# An antibody Fv against a KEOPS Pcc1-like subunit

This site asks a binder to handle two kinds of chemistry side by side: a helix and loop rich in acidic residues and serines, and a helical face exposing tryptophan, methionine and leucine. The target is the Pcc1-like subunit of the KEOPS complex from Candidatus Altarchaeota, possibly a single domain of it. All structures and effects here come from computation, and none from experiment.

Target sequence: MNTLEVRLSVPADKAEACLSSIQPEIDSELHDRSSVKLEYDKELILTVTAKDLHAMRAAANTYIRWLDMSLRLTG

Starting Fv: VH: QVKLVESGGGVVQPGRSLRLSCEASGFSLNIGILHWVRQAPGKGLEWVAVIRLFMEEDYYADSVKGRFTISRDNSKNTVFMQMDSLRAEDTAVYYCHRSAYLRGRRVIYWGQGTLVTVSS VL: DIQMTQSPSTLSASVGDRVTITCRASQSIKDILAWYQQKAGKAPKLLIYKASNLASGVPSRFSGSGSETDFTLTISSLQPDDVATYYCQQDPRYTYTFGQGTKVEIK

Co-folded model of the target and the binder:
């Protein structure tokens, strides 16, 4: 089991905007090959847990692109 | 203020088409998830379709697949649902709605609905 | 396809009563289940998501429990404002399925 944690130092209002739009889609995932958690605690924290590095990389790439888009929309 | 407004409902004959609009304000249509749900008069809720705006994926209920198509125009901040080959059983109030989170809790924004009547 | 079966179809209770509505999925949906309230002539309102989490702005007398296939919505003390139809809804893979609804009335 592999864990990747990405921490972004962003203003709280930008972090809230990311959570607002992305979390409902995370809630609908079955998380068969990987699981993803997005939270705010002083930083925006993306946590990816996966059984293999291929699944890890795929999930990380998807969510980092998503966070990038969300943060640009609030900037 | 987050707001959704549906429009485009009306009375049409079977086999004809309508285009529903869901105009959004207070958020961007570049990301997020938006659903269409319908309710026939006196009946329960029926899911119709979804668009995942960032992932650019859309899914449809079996009852409308091949006849209904979602699209969006970000310059108007509007999601459309093209409804072709309409049938009597498509008669319903159509709602668009969006899930979001507010202060760590899930919230759903609904429009007021737009009535579609398909009759001879 | 996953089917959602609600029970009962109609429920009559007195103000202050504890009310329980059940929802059964035809196969496991883990905890990916929501409950909605719909009052006559209005759009539905989210009450519960992920089986047990209270949605924004929902009174604490509402609670949800269950997992896999068997789920329960509870109103701890029924109020007149709670007269409505209640729907369970599953959401795995971004597609919804609604239960048939449970109409709650005051005696």
């Amino acid at each position: 089991m592999n864990t990747l944690e990405v921490r972004l130092s962003v203003p709280a209002d930008k972090a809230e905007a990311c959570l607002s739009s992305i979390q409902p889609e995370i809630d609908s995932e079955l998380h068969d090959r990987s699981s993803v958690k997005l939270e705010y605690d002083k930083e925006l924290i993306l946590t990816v847990t996966a059984k293999d590095l291929h699944a890890m990389r795929a999930a990380a790439n998807t969510y980092i692109r998503w966070l990038d888009m969300s943060l640009r929309l609030t900037g | 203020q987050v707001k959704l407004v549906e429009s485009g409902g009306g009375v049409v004959q079977p086999g004809r088409s309508l285009r529903l609009s869901c105009e959004a304000s207070g958020f961007s249509l570049n990301i997020g998830i938006l659903h269409w749900v319908r309710q026939a008069p006196g009946k329960g809720l029926e899911w119709v379709a979804v668009i995942r705006l960032f992932m650019e994926e859309d899914y449809y209920a079996d009852s409308v697949k091949g006849r209904f198509t979602i699209s969006r125009d970000n310059s108007k901040n509007t999601v459309f649902m093209q409804m072709d080959s309409l049938r009597a059983e498509d008669t319903a109030v159509y709602y668009c709605h969006r899930s979001a989170y507010l202060r760590g809790r899930r919230v759903i924004y609904w429009g007021q609905g737009t009535l579609v009547t398909v009759s001879s | 396809d996953i089917q959602m079966t609600q029970s009962p179809s109609t429920l009559s209770a007195s103000v202050g009563d504890r009310v329980t509505i059940t929802c059964r999925a035809s196969q496991s949906i883990k905890d990916i289940l929501a409950w909605y309230q719909q009052k006559a002539g209005k759009a539905p309102k989210l009450l519960i998501y992920k089986a047990s989490n209270l949605a924004s702005g929902v009174p604490s007398r509402f609670s949800g429990s269950g997992s896999e296939t068997d789920f329960t919505l509870t109103i701890s003390s029924l109020q007149p404002d709670d007269v409505a139809t209640y729907y369970c809804q599953q959401d795995p893979r971004y597609t919804y399925t609604f239960g048939q609804g449970t109409k709650v009335e005051i005696k």

Numbering runs sequentially along each chain rather than following an antibody scheme. Each design is built on and compared with the baseline, the best design so far, which is initially the starting Fv.

## Design 1: heavy S99D and light I32V

Heavy S99D with light I32V leaves predicted binding about the same. In CDR-H3, aspartate touches target Pro24 as serine did. In CDR-L1, the shorter valine keeps target Ser28 but loses Leu30. New hydrogen bonds from heavy Arg98 to target Ser21 and light Tyr96 to target Ser28 may compensate. The baseline stays.

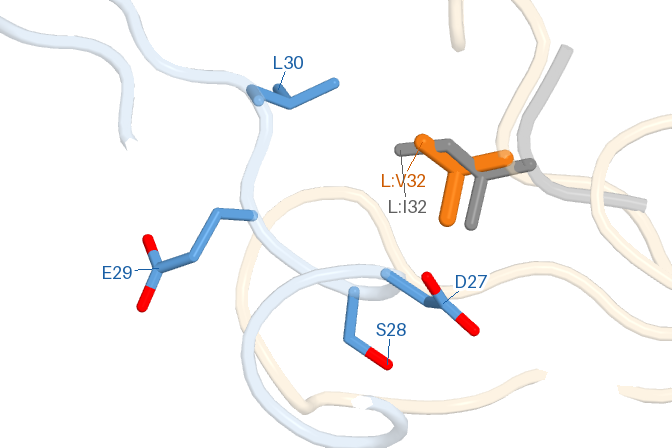
Light I32V near target Asp27, Ser28, Glu29 and Leu30, with the old side chain gray, the new one orange and target residues blue. In every panel, a dashed line is a polar contact in that particular model; only those that persist from model to model count as bonds in the text.

## Design 2: heavy N30V and S99M

Heavy N30V with S99M is predicted to impair binding. The new side chains keep their respective partners, target Leu73 and Pro24. However, heavy Ser28 loses Leu73 and heavy Arg106 loses Pro24, while light Tyr94 gains a hydrogen bond to target Glu25. The added hydrophobicity may disturb neighbors without burying more target surface. Neither change is kept.

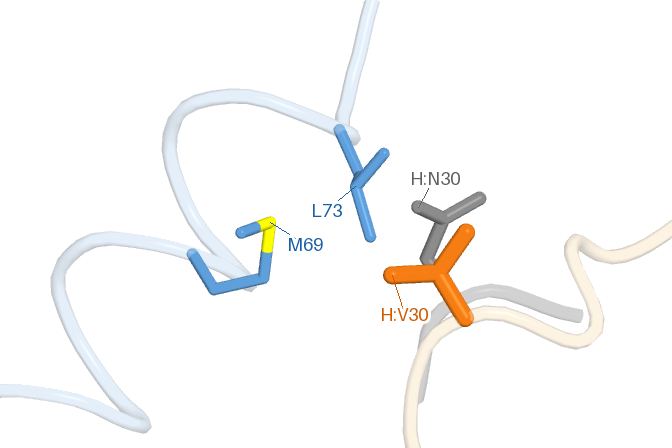
Heavy N30V beside target Met69 and Leu73.

## Design 3: light Y94F

Light Y94F comes out ahead in the prediction. This CDR-L3 ring still lies against target Glu25 and Ser28, and nonpolar contact with Glu29 replaces a hydrogen bond to it. Light Lys50 also gains a salt bridge to target Asp27. The hydroxyl's bond may not have repaid the cost of shedding water. Phe94 enters the baseline.

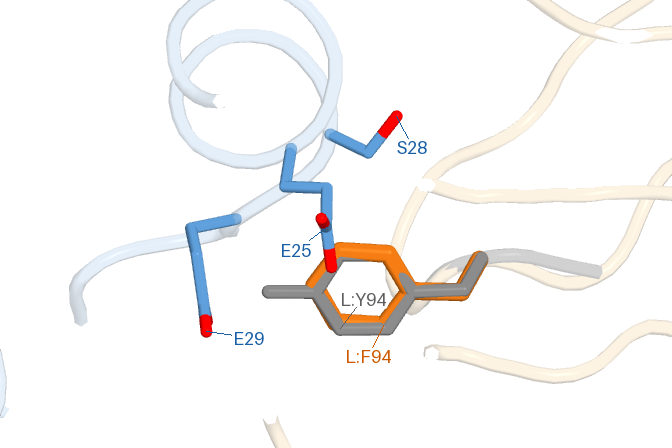
Light Y94F with target Glu25, Ser28 and Glu29.

## Design 4: heavy I31N and L102K

Heavy I31N with L102K brings a large predicted loss. Ile31 of CDR-H1 spans target Ser21, Trp66, Ser70 and Leu73, whereas polar asparagine retains only Leu73. Position 102 in CDR-H3 merely grazes target Glu16 either way. In CDR-H2, heavy Phe54 shifts from target Arg65 toward Ser21 and Ile22, and heavy Met55 loses target Thr62. Poorer filling at 31 is the likelier cause, though not isolated. Both changes are dropped.

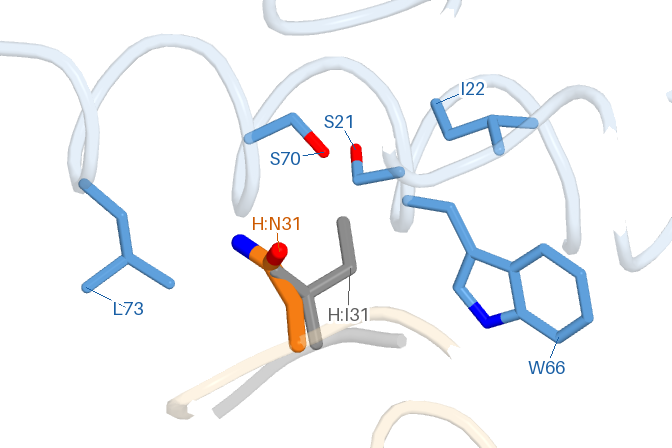
Heavy I31N among target Ser21, Ile22, Trp66, Ser70 and Leu73.

## Design 5: heavy I33V and L102W

With heavy I33V and L102W, the modelled interaction gets weaker. Valine in CDR-H1 still meets target Glu25, and tryptophan, despite its size, only brushes Glu16. Heavy Arg106 loses its salt bridge to target Asp27, which could explain the decline but cannot be traced to either change. The baseline stands.

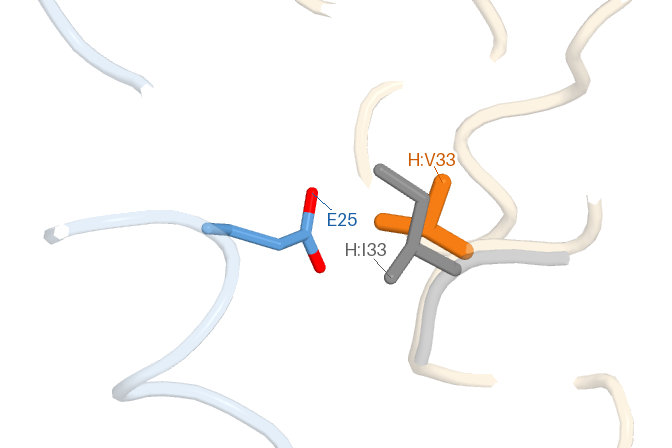
Heavy I33V next to target Glu25.

## Design 6: heavy Y101R

Heavy Y101R is predicted to impair binding severely. This CDR-H3 tyrosine lies along target Ser20, Gln23, Pro24 and Asp27, hydrogen-bonding to Asp27. Arginine keeps the backbone bonds with Ser20 and reaches Leu19, but abandons Pro24 and Asp27. Heavy Arg103 and light Lys30 also lose hydrogen bonds, to target Glu16 and Leu30 respectively. Even beside an acid, a flexible cation seems a poor substitute for the ring and hydroxyl. Tyr101 stays.

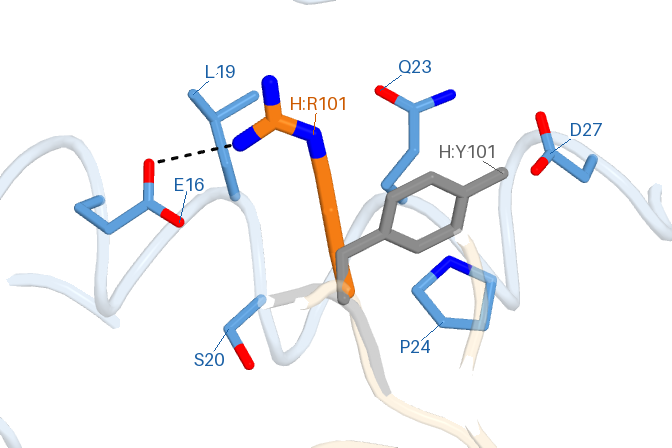
Heavy Y101R with target Glu16, Leu19, Ser20, Gln23, Pro24 and Asp27.

## Design 7: heavy S28P and R98H

For heavy S28P with R98H, the predicted effect is strongly negative. In the baseline, heavy Ser28 contacts target Leu73 and heavy Arg98 skims target Ser21. The variant cannot be placed reliably, so its contacts are unknown. Proline might constrain CDR-H1, or histidine might unsettle the base of CDR-H3. Neither is retained.

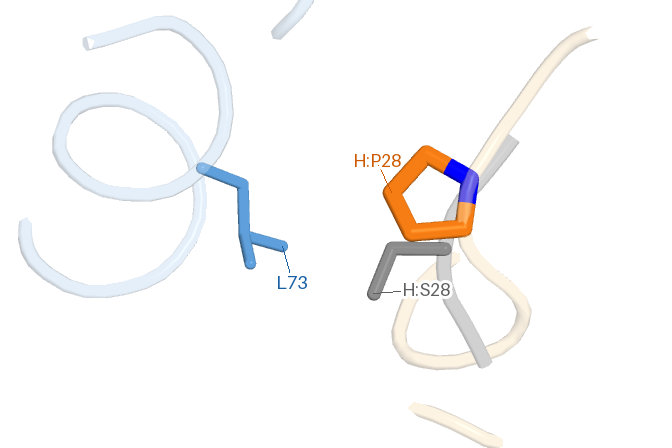
Heavy S28P near target Leu73, laid onto the baseline pose.

## Design 8: heavy F54D and light F94V

Heavy F54D with light F94V falls far behind in the prediction. Heavy Phe54 normally covers target Arg65, Trp66 and Met69, and light Phe94 covers target Glu25, Ser28 and Glu29. No dependable arrangement emerges with both rings gone. Lost surface and a charge facing tryptophan and methionine are plausible causes. Both phenylalanines remain.

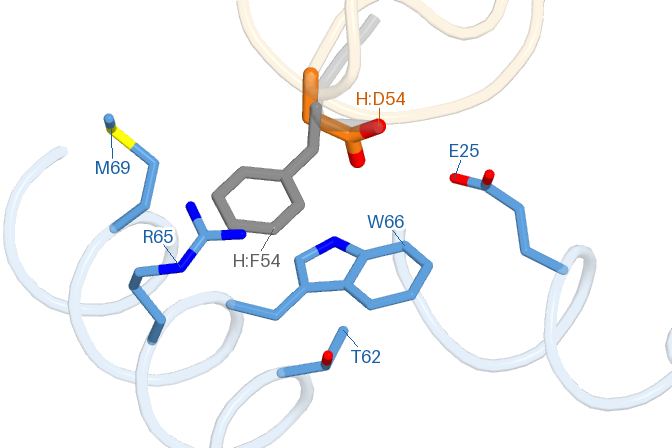
Heavy F54D laid onto the baseline pose, with target Glu25, Thr62, Arg65, Trp66 and Met69.

## Design 9: heavy L102Q and light P92L

Heavy L102Q with light P92L gives a predicted gain. Glutamine stays at the fringe of target Glu16, and leucine in CDR-L3 meets target Leu30 as proline did. Light Arg93 and Phe94 gain backbone hydrogen bonds to target Ser28. Removing proline may let the loop settle, and glutamine may suit a peripheral position, but their contributions are not separated. Both join the baseline.

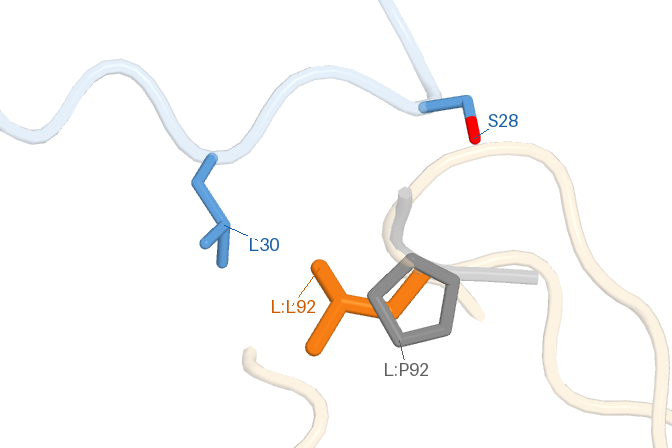
Light P92L beside target Ser28 and Leu30.

## Design 10: heavy R106Y and light D91Y

The pair heavy R106Y and light D91Y weakens the modelled interaction. In CDR-H3, tyrosine keeps target Pro24 but reduces the Asp27 salt bridge to a hydrogen bond. In CDR-L3, Tyr91 holds target Ser28 only through a backbone bond, losing the side-chain one. Heavy Tyr101 also lets go of Asp27, suggesting that the added rings disrupt this polar network. The baseline is unchanged.

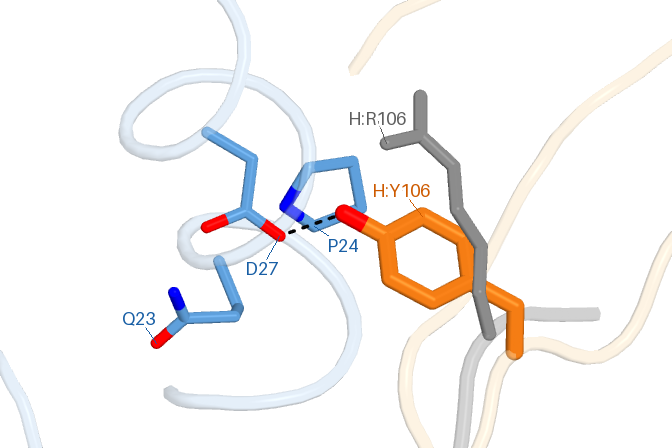
Heavy R106Y with target Gln23, Pro24 and Asp27.

## Design 11: heavy I31R and light K30N

Heavy I31R with light K30N produces a steep predicted loss. Arginine keeps target Leu73 and reaches Met69 but leaves Ser21 and Ser70. The shorter asparagine in CDR-L1 loses lysine's hydrogen bond to the target Leu30 backbone. CDR-H2 shifts as in design 4, again suggesting poor fit at heavy 31, although either change could contribute. Both are discarded.

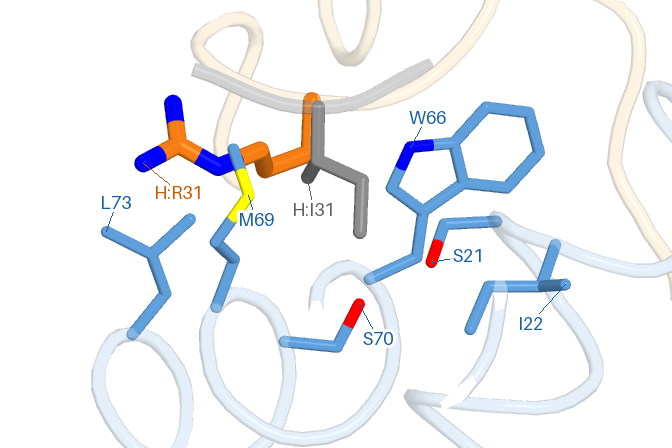
Heavy I31R among target Ser21, Ile22, Trp66, Met69, Ser70 and Leu73.

## Design 12: heavy Q102N

Heavy Q102N is essentially neutral in the prediction. Both amides make only glancing contact with target Glu16, so removing a methylene probably costs little. Gln102 is retained.

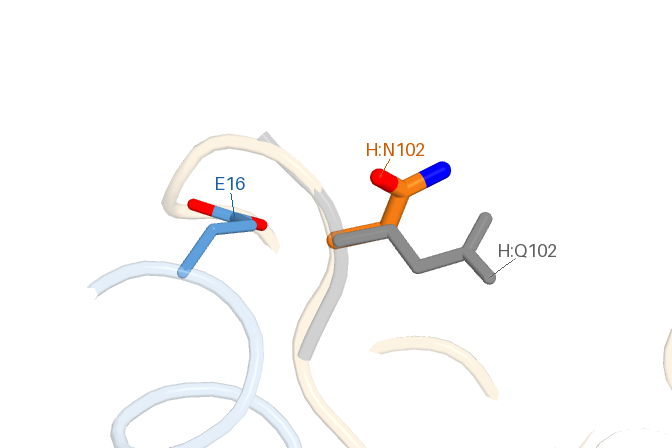
Heavy Q102N near target Glu16.

## Design 13: heavy F54E and light K50N

After heavy F54E and light K50N, the modelled interaction is much weaker. The changes remove the ring facing target Arg65, Trp66 and Met69, and the CDR-L2 lysine that pairs with target Asp27. The complex is too uncertain to assign new contacts. As in design 8, an acid at heavy 54 accompanies a large loss, but alongside another change. Neither carries forward.

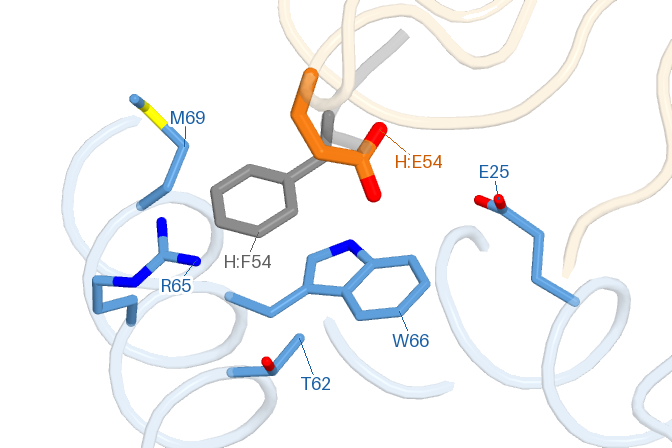
Heavy F54E laid onto the baseline pose, with target Glu25, Thr62, Arg65, Trp66 and Met69.

## Design 14: light F94T

Light F94T lands well behind in the prediction. Threonine hardly reaches target Glu25 and Ser28, and loses both Glu29 and the backbone bond to Ser28. Across the interface, heavy Ser28, Phe54 and Met55 lose target Leu73, Arg65 and Thr62 respectively. This single change suggests that the ring's bulk helps orient the whole Fv, consistent with design 8. Phe94 stays.

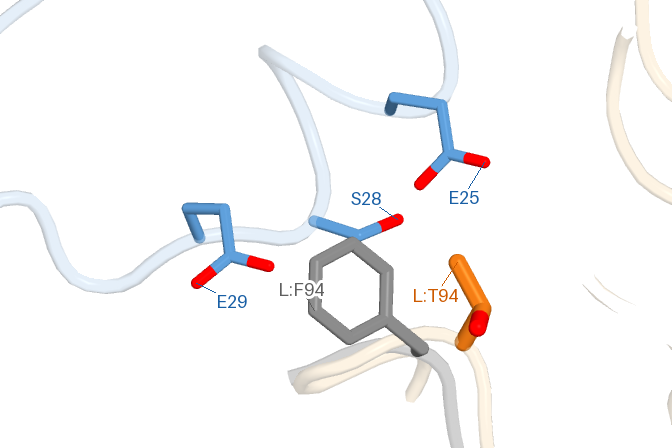
Light F94T with target Glu25, Ser28 and Glu29.

## Design 15: heavy I33H

The predicted effect of heavy I33H is negative. Isoleucine rests against target Glu25, while histidine only skims it and Pro24. Heavy Phe54 again moves from target Arg65 toward Ser21 and Ile22, and heavy Ser99 loses target Pro24. A flat, polar ring apparently fits this space less well than a branched aliphatic chain. Ile33 remains.

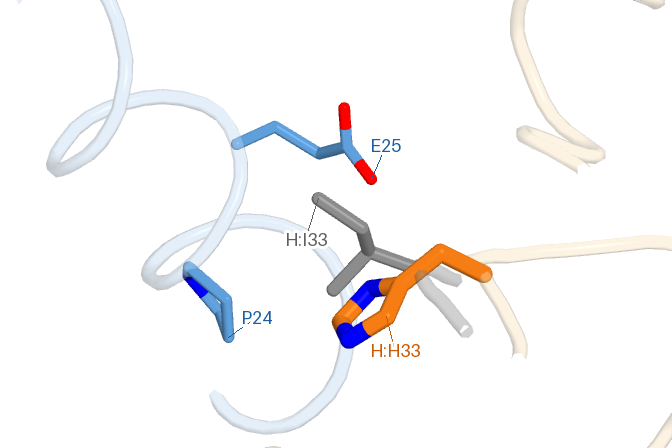
Heavy I33H beside target Pro24 and Glu25.

## Design 16: light L92D

Light L92D is predicted to impair binding. Aspartate gives up target Leu30 and finds no lasting partner. Light Asp91 and Arg93 lose backbone bonds to target Ser28, and light Lys30 loses its bond to target Leu30. A nonpolar contact here probably steadies the surrounding hydrogen bonds. Leu92 is kept.

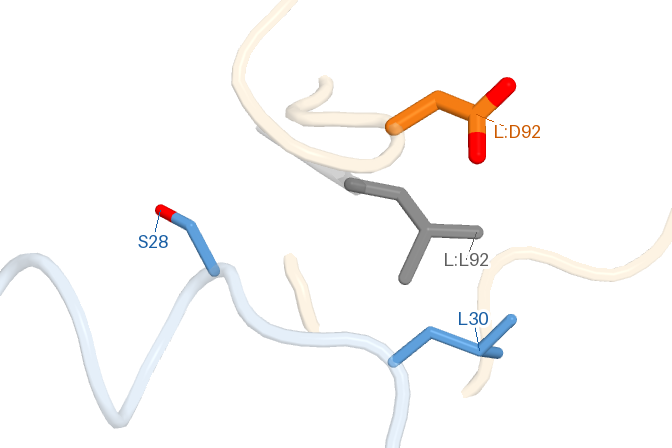
Light L92D near target Ser28 and Leu30.

## Design 17: light L92I

Light L92I makes no appreciable difference to predicted binding. Isoleucine preserves the contact with target Leu30, suggesting that nonpolar bulk matters more here than branching. The baseline keeps leucine.

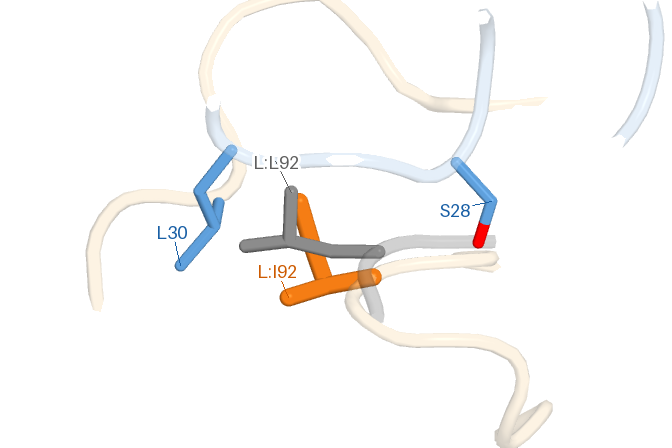
Light L92I near target Ser28 and Leu30.

## Design 18: heavy I31L and G32A

Heavy I31L with G32A comes out far behind in the prediction. Leucine retains target Ser70 and Leu73 but trades Ser21 for Met69. Alanine loses glycine's faint contacts with target Ser21 and Glu25. Heavy Ser28, Met55 and Ser99 also lose target contacts. Altered branching or the added methyl may displace CDR-H1, and this pair cannot distinguish them. Neither is adopted.

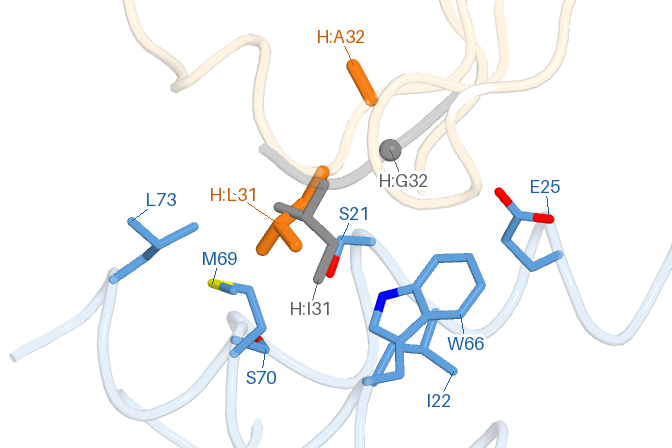
Heavy I31L and G32A with target Ser21, Ile22, Glu25, Trp66, Met69, Ser70 and Leu73.

## What this target wants from a binder

The best design overall is design 9, carrying light Y94F, light P92L and heavy L102Q. It is predicted to bind far better than the starting Fv, with a confidently modelled interface.

Final Fv: VH: QVKLVESGGGVVQPGRSLRLSCEASGFSLNIGILHWVRQAPGKGLEWVAVIRLFMEEDYYADSVKGRFTISRDNSKNTVFMQMDSLRAEDTAVYYCHRSAYQRGRRVIYWGQGTLVTVSS VL: DIQMTQSPSTLSASVGDRVTITCRASQSIKDILAWYQQKAGKAPKLLIYKASNLASGVPSRFSGSGSETDFTLTISSLQPDDVATYYCQQDLRFTYTFGQGTKVEIK

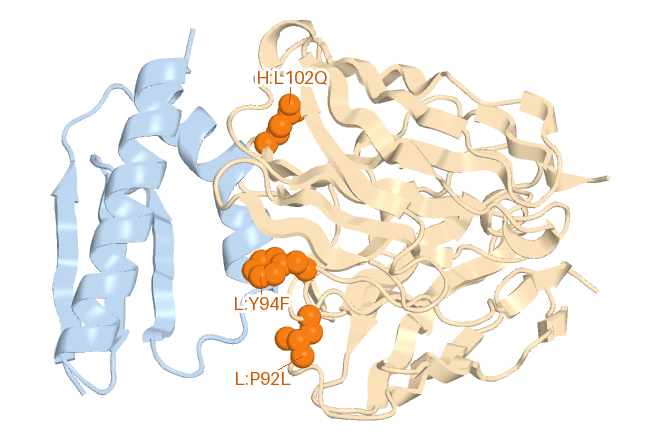
The final complex, with the target pale blue, the binder pale orange and side chains that differ from the start as orange spheres.

Along the target's acidic helix and loop, the predictions favor aromatic surface: tyrosine at heavy 101 against Pro24 and Asp27, and phenylalanine at light 94 against Glu25, Ser28 and Glu29. They also favor isoleucine at heavy 33 and leucine or isoleucine at light 92, facing target Leu30. Single changes support each preference.

Paired changes suggest keeping heavy Ile31, Gly32 and Phe54 at the helical face, along with the polar network: heavy Arg106 and light Lys50 at target Asp27, light Asp91 at target Ser28, and light Lys30 at the target Leu30 backbone. The salt bridge from heavy Arg52 to target Glu25 persists but is untested. Peripheral heavy 102 accepts either amide.

The predictions argue against small side chains at light 94, acids at light 92 or heavy 54, histidine at heavy 33, and positive charge that replaces a close fit, as at heavy 101 and probably heavy 31.